Nanobody designs against a BrxA/BrxB family bacilliredoxin

The target is a BrxA/BrxB family bacilliredoxin from the Bacteroidota/Chlorobiota group.

Target sequence: MQFGFGIGPDTSWMREELTQFGVEELKTPEDVDRAMKEYKGTMLMAINSVCGCAAGNARPGLGIALENSEAKPDHMVTVFAGQDKEATAHARAYFSEYPPSSPAFAYFVDGEIKAMIPRHRIEGRTSEDVANDLKMVFEAFGKEKEQK

Starting nanobody, numbered sequentially along the chain: QVQLVESGGGLVQAGGSLRLSCAASGNLGSVALVGWYRQTPGSQRELVATILLLNGKPAGNTNYVDSVKGRFTISGDNAKNTVYLQMSSLKPEDTAVYYCNLDQLRPAPGEEYEYWGQGTQVTVSS

The predicted pose of the binder on its target:
Amino acid sequence: MQFGFGIGPDTSWMREELTQFGVEELKTPEDVDRAMKEYKGTMLMAINSVCGCAAGNARPGLGIALENSEAKPDHMVTVFAGQDKEATAHARAYFSEYPPSSPAFAYFVDGEIKAMIPRHRIEGRTSEDVANDLKMVFEAFGKEKEQK
Amino acid sequence: QVQLVESGGGLVQAGGSLRLSCAASGNLGSVALVGWYRQTPGSQRELVATILLLNGKPAGNTNYVDSVKGRFTISGDNAKNTVYLQMSSLKPEDTAVYYCNLDQLRPAPGEEYEYWGQGTQVTVSS
């Protein structure tokens, strides 16, 4: 399927579906470096996408997980695959052992990746399934939220 | 590489019980989601239950589809690299092929994320 640039749909609503949850957009390589260097504790990175499974499953699934989990990440950020290409490529260099996947979620503790929820756990699943995976990851790594 | 071998299926009368086993071999990775799925002819596989493993050991985190809550329990054996599905109060509608699935959420380079067993048949007679 092909969308024409200049007359195609605006992608801002796809960004807003994440920023409404307090997710910070990382639009440049410098934004990515700042987050990776400065955000200590737990961090979730949503790898955003224009695809239908991001809209139907990934972004809504994050919303459900945040409403129903007591172990929320200390920081939440996003890079937009296919849109913010330099930022996305730069972020992926931090976890280059993982094949590129979008939509996806990467989970970090003190700047070190601990888990990836890849596209195949998003596409063909439900938003509730995605939320349950996220909650299980949040809870496994989120025990020590009160360091300060 | 991970291999998954299911066992414990069979024919059982309604109201009965079965325990399915999923024996995993190979390196399971530092973080894995292990699940049981079931499938009837003409339908897609549906999730039944999941458990999170940290370094091959159950982390206590589980999830179930609503239709099996209170009847099925997923668990793991720390010493045997085995995940179980204890099925109780079985109904004819639980008849399906049951598949074990393991997703490595932190795979080593060159390894796959996802592995499936070959399935075990559960048949619940009325």
């Amino acid at each position: 399927m092909q969308f024409g640039f200049g007359i195609g749909p605006d992608t801002s609503w796809m960004r807003e579906e994440l920023t409404q949850f307090g997710v910070e957009e990382l639009k440049t390589p410098e934004d990515v470096d700042r987050a990776m260097k400065e955000y200590k504790g737990t961090m979730l990175m949503a790898i955003n996408s224009v695809c239908g499974c991001a809209a139907g499953n990934a972004r809504p699934g994050l919303g459900i997980a945040l409403e129903n989990s007591e172990a929320k990440p200390d920081h939440m950020v996003t890079v937009f695959a296919g849109q913010d290409k330099e930022a996305t490529a730069h972020a992926r260099a931090y976890f280059s052992e993982y094949p590129p996947s979008s939509p996806a979620f990467a989970y970090f503790v003190d700047g070190e990746i601990k888990a990836m929820i890849p596209r195949h756990r998003i596409e063909g699943r439900t938003s509730e399934d995605v939320a349950n995976d996220l909650k299980m990851v949040f809870e496994a790594f989120g025990k020590e939220k009160e360091q300060k | 590489q991970v291999q998954l071998v299911e066992s414990g299926g069979g024919l059982v009368q309604a109201g009965g019980s079965l325990r399915l086993s999923c024996a995993a071999s190979g390196n399971l990775g530092s973080v894995a989601l292990v699940g049981w799925y079931r499938q009837t002819p003409g339908s897609q596989r549906e999730l039944v239950a999941t458990i999170l493993l940290l370094n091959g050991k159950p982390a206590g985190n589980t999830n179930y589809v609503d239709s099996v809550k209170g009847r099925f329990t997923i668990s793991g054996d720390n010493a045997k690299n085995t995940v179980y599905l204890q099925m109780s109060s079985l109904k004819p509608e639980d008849t399906a092929v049951y598949y074990c699935n393991l997703d490595q959420l932190r795979p080593a380079p060159g390894e796959e994320y996802e592995y499936w067993g070959q399935g075990t048949q559960v048949t619940v007679s009325s």

All structures and binding outcomes are computed predictions, and none has been measured.

The first design makes the replacements V31M, D103K and P109G in the starting nanobody, its parent. It is far inferior by the score, with no reliable binding pose. In the parent, V31 in CDR1 lies against target F141, while P109 in CDR3 only grazes target E97. Binder D103, also in CDR3, forms a hydrogen bond with target H120 and a salt bridge with target R121. Lysine would put a positive charge beside that arginine, a plausible but unisolated cause.

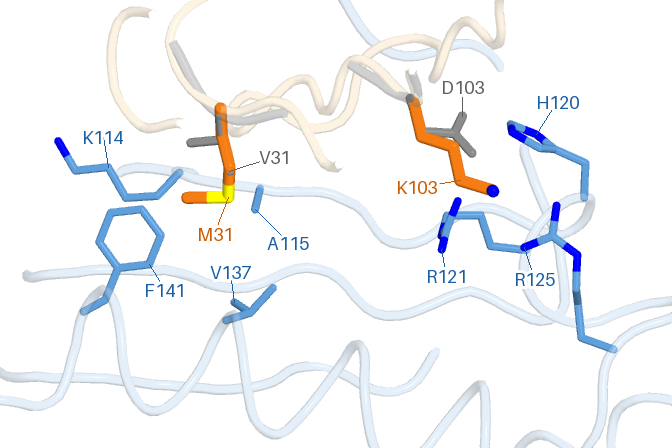
D103K and V31M are laid onto the parent's pose near target H120, R121 and F141, with old side chains gray, new ones orange and target residues blue. The close-ups each come from a single predicted structure, whose polar contacts are dashed; only those that persist from model to model count as bonds in the text.

Pairing L105F with Y113R in CDR3 also gives a far inferior design that cannot be placed with confidence. The parent's L105 rests on target A115 and forms a backbone hydrogen bond with M116 in the same strand, while its Y113 covers target P99, P118 and H120. Phenylalanine may crowd the strand, and arginine may suit the prolines less well than a ring does.

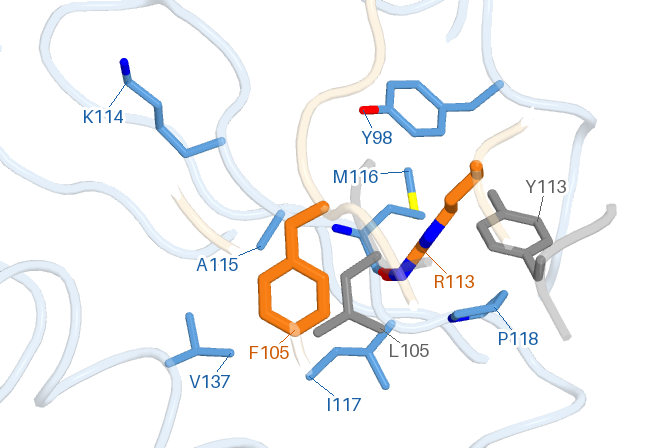
L105F and Y113R are shown with target Y98, A115, M116 and P118.

With L33I in CDR1 and Y113W, the design is superior by the score and becomes the parent. Binder I33 keeps leucine's contacts with target R121 and D133 but loses M136. Binder W113 retains target P118 and H120 and trades P99 for Y98 and M116, while binder V31 gains target A115. The broader ring of tryptophan probably covers this patch better, although the two replacements are not tested separately.

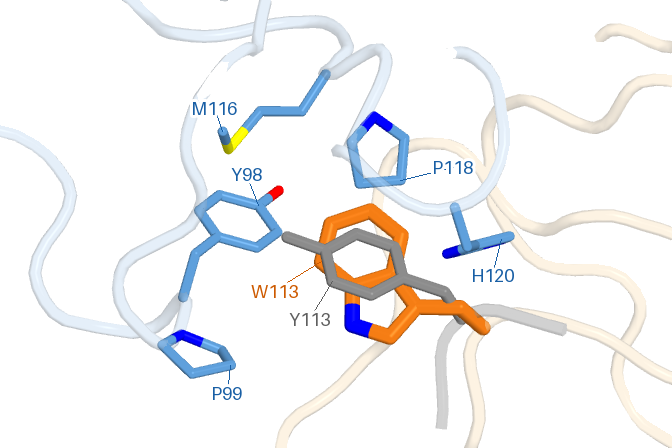
Y113W is shown with target Y98, P99, M116, P118 and H120.

L54M in CDR2, together with R106L and P107E in CDR3, scores as far inferior. Methionine keeps the contact with target F141. Binder L106 still touches target Y98 and K114, but lies against target I113 without arginine's hydrogen bond to that backbone. Binder E107 largely gives up proline's contact with Y98, and binder W113 shifts from Y98 to P99. Looser packing around target Y98 may contribute, as may the loss of a loop-stiffening proline.

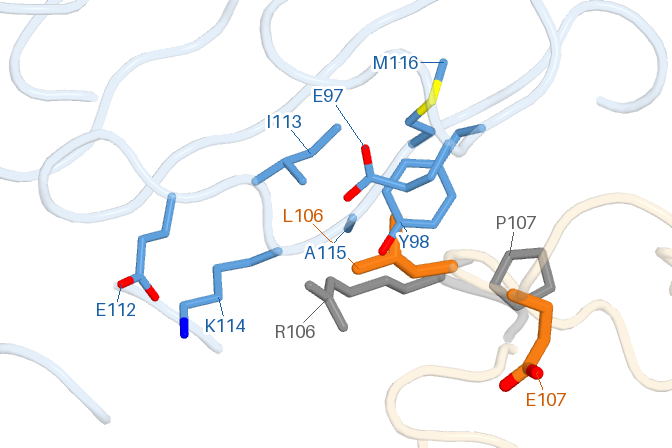
R106L and P107E are shown with target E97, Y98, I113 and K114.

The combination of V31S, L105A and R106I is likewise far inferior and yields no dependable pose. The first two replacements shrink nonpolar side chains that meet target A115 and, for V31, F141. The third removes the side chain that hydrogen-bonds to target I113. Weaker packing along the target strand is a reasonable inference.

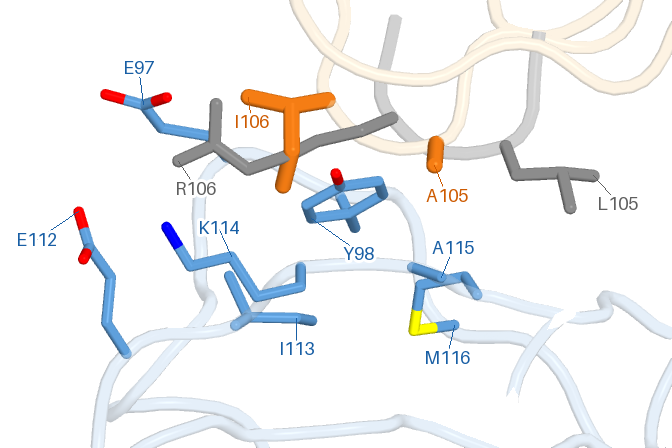
R106I and L105A are shown with target Y98, I113, K114 and A115.

T50P in CDR2 and Q104R in CDR3 produce a superior design, and both are carried forward. Proline touches target M136 as threonine does, and position 104 has no stable contact before or after. Elsewhere, binder I33, L52 and A59 gain contacts with target M136, V137 and A140, respectively, while framework N63 loses a hydrogen bond to target N132. The benefit may be indirect, through closer seating on this target helix.

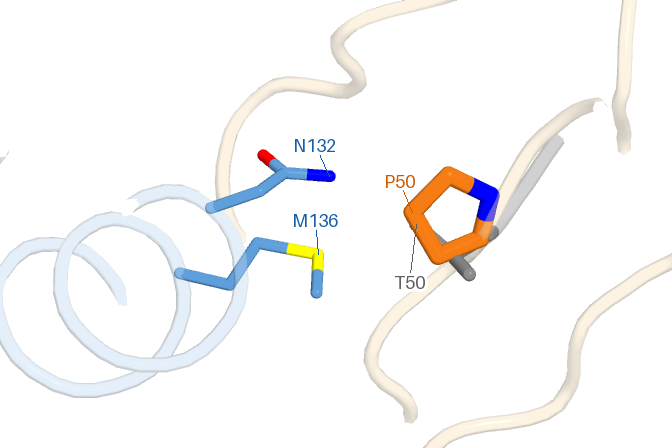
T50P is shown with target N132 and M136.

A design carrying L52F in CDR2 and R106M is inferior by the score. Binder F52 adds target F141 to leucine's contacts with M136, V137 and A140, but binder L54 loses A140. Binder M106 keeps target K114 and adds packing against Y98, I113 and A115, without the hydrogen bond to I113. The added contacts bring no net benefit, and the reason is unclear.

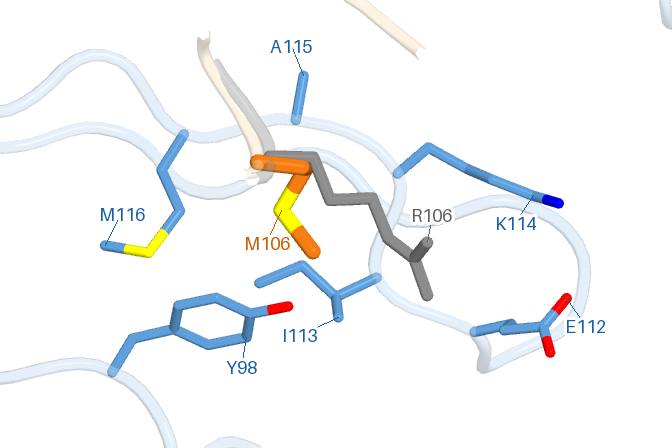
R106M is shown with target Y98, I113, K114 and A115.

Reverting two positions with P50T and W113Y, alongside L54I, also gives an inferior result. Binder T50 still meets target M136, but I54 keeps only F141 and loses A140. Binder Y113 regains target P99 at the expense of Y98 and M116. Binder L52 and A59 lose target V137 and A140, and framework N61 loses a backbone hydrogen bond to target E139. Reduced coverage of both the helix and the Y98 patch could explain the decline.

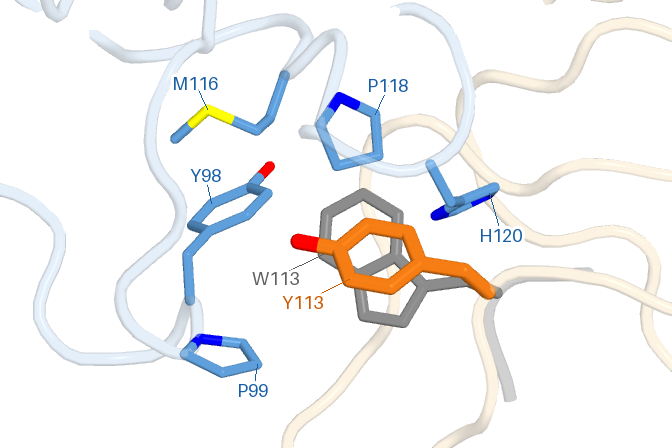
W113Y is shown with target Y98, P99, M116, P118 and H120.

I33R with D103E is far inferior, and no credible pose emerges. The parent's I33 fits against target R121, D133 and M136, where arginine would add length and a like charge near R121. Glutamate preserves the charge at binder position 103, but its extra carbon may misalign the bonds to target H120 and R121.

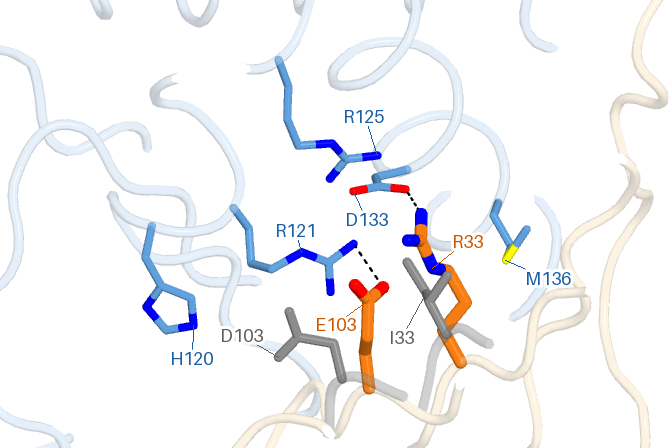
I33R and D103E are shown with target H120, R121, D133 and M136.

The score marks I33Y with L105W as far inferior too, and the binding mode is unresolved. Both put large rings where aliphatic side chains meet the target. Crowding could dislodge binder position 33 from target R121, D133 and M136, or break the backbone bond between position 105 and target M116.

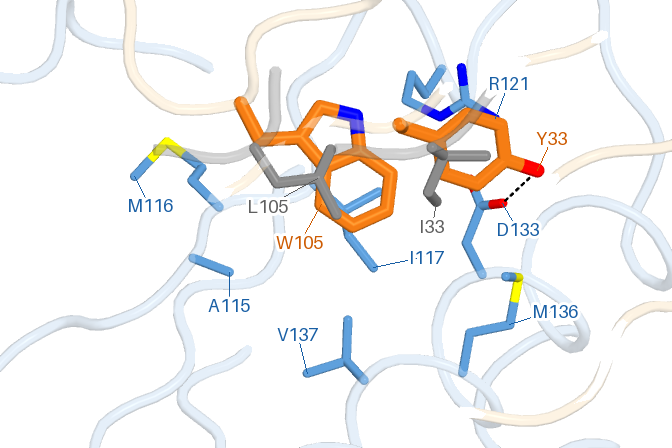
L105W and I33Y are shown with target A115, M116, R121, D133 and M136.

I33S and L52V together are far inferior, again without a trustworthy pose. In the parent, both positions touch target M136, and L52 also reaches V137 and A140. The shorter side chains probably leave this nonpolar helix face poorly covered.

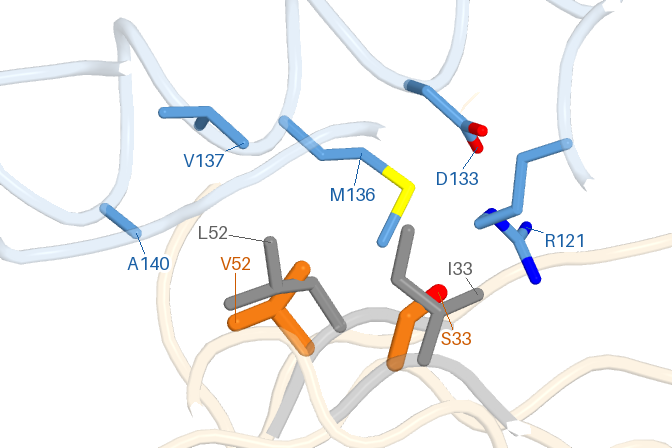
L52V and I33S are shown with target R121, M136, V137 and A140.

Combining A32M in CDR1 with P50T and R106H gives a design superior by the score, which becomes the parent. Position 32 has no stable target contact in either form, and T50 keeps target M136. Binder H106 lies against target Y98, giving up arginine's contact with K114 and its hydrogen bond to I113, while binder P107 gains target P99. Closer packing on this target loop may account for the gain. Evidently neither that hydrogen bond nor proline at position 50 is essential in the prediction.

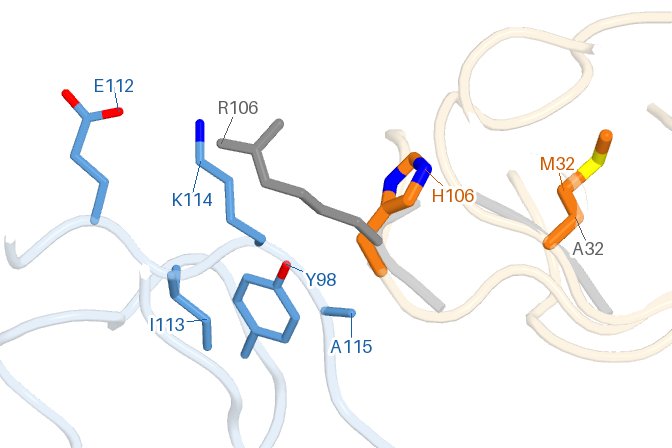
R106H and A32M are shown with target Y98, I113 and K114.

L52F, D103E and L105F make a far inferior design with no reliable placement. They enlarge the side chains facing target M136, the H120 and R121 pair, and A115, respectively. Each has already appeared in an inferior design, the latter two with loss of the pose, which suggests limited room without identifying one cause.

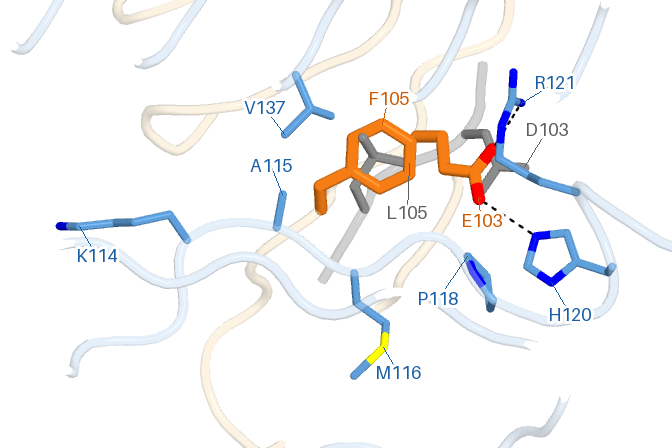
L105F and D103E are shown with target A115, M116, H120 and R121.

For I33Y with L52K, the result is far inferior and the pose remains uncertain. Tyrosine again adds bulk near target R121 and D133. Lysine brings a charge to the nonpolar surface of target M136, V137 and A140, where burying it is likely to be costly.

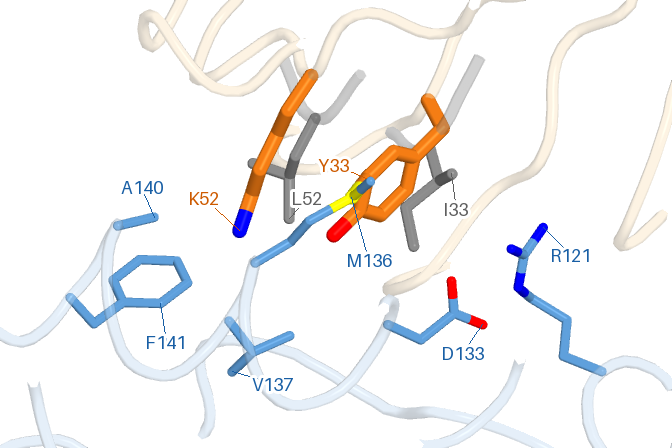
I33Y and L52K are shown with target R121, D133, M136, V137 and A140.

I51L, L54G and N101L together rank as far inferior, with no convincing pose. The parent's I51 in CDR2 and N101 in CDR3 only brush target M136 and R121, respectively, whereas L54 rests on A140 and F141. Glycine removes that packing and may loosen CDR2, although the other replacements could also disturb the loops.

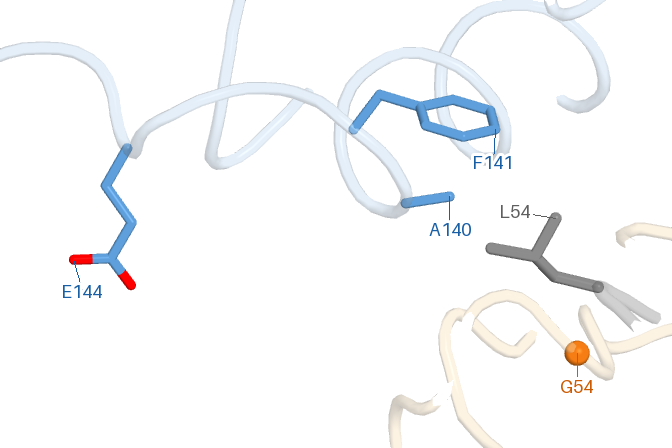
L54G is shown with target A140, F141 and E144.

The best design overall carries A32M, L33I, Q104R, R106H and Y113W, with position 50 back to threonine. It is far superior to the starting nanobody by the score, and its interface is predicted with confidence.

Final sequence: QVQLVESGGGLVQAGGSLRLSCAASGNLGSVMIVGWYRQTPGSQRELVATILLLNGKPAGNTNYVDSVKGRFTISGDNAKNTVYLQMSSLKPEDTAVYYCNLDRLHPAPGEEWEYWGQGTQVTVSS

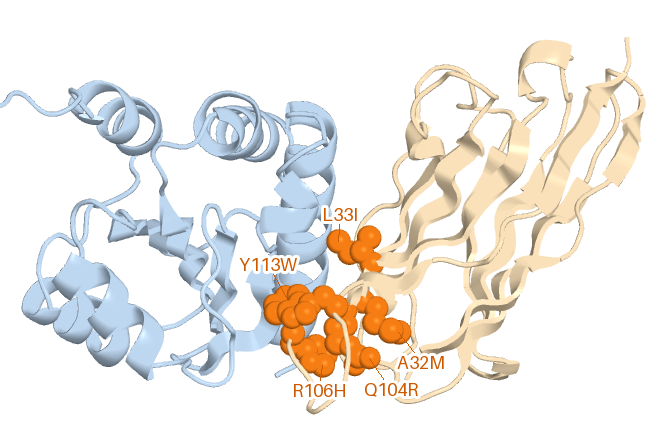
The final complex shows the target in pale blue and the binder in pale orange, with side chains that differ from the start as orange spheres.

Every design changes several positions, so the preferences of this target are inferred. On the helix bearing target M136, V137, A140 and F141, the predictions favor moderately sized aliphatic binder residues: V31, I33, L52 and L54. They favor the short acidic D103 against target H120 and R121, while the unchanged binder E114 forms a salt bridge with target R125. Binder L105 suits the target strand, resting on A115 and bonding through its backbone to M116. Around target Y98, P99 and P118, rings are favored, as supplied by binder H106, P107 and W113. The predictions argue against aromatic, positively charged or smaller replacements at binder positions 33 and 52, against reversing or lengthening the charged side chain at 103, and against enlarging or trimming L105.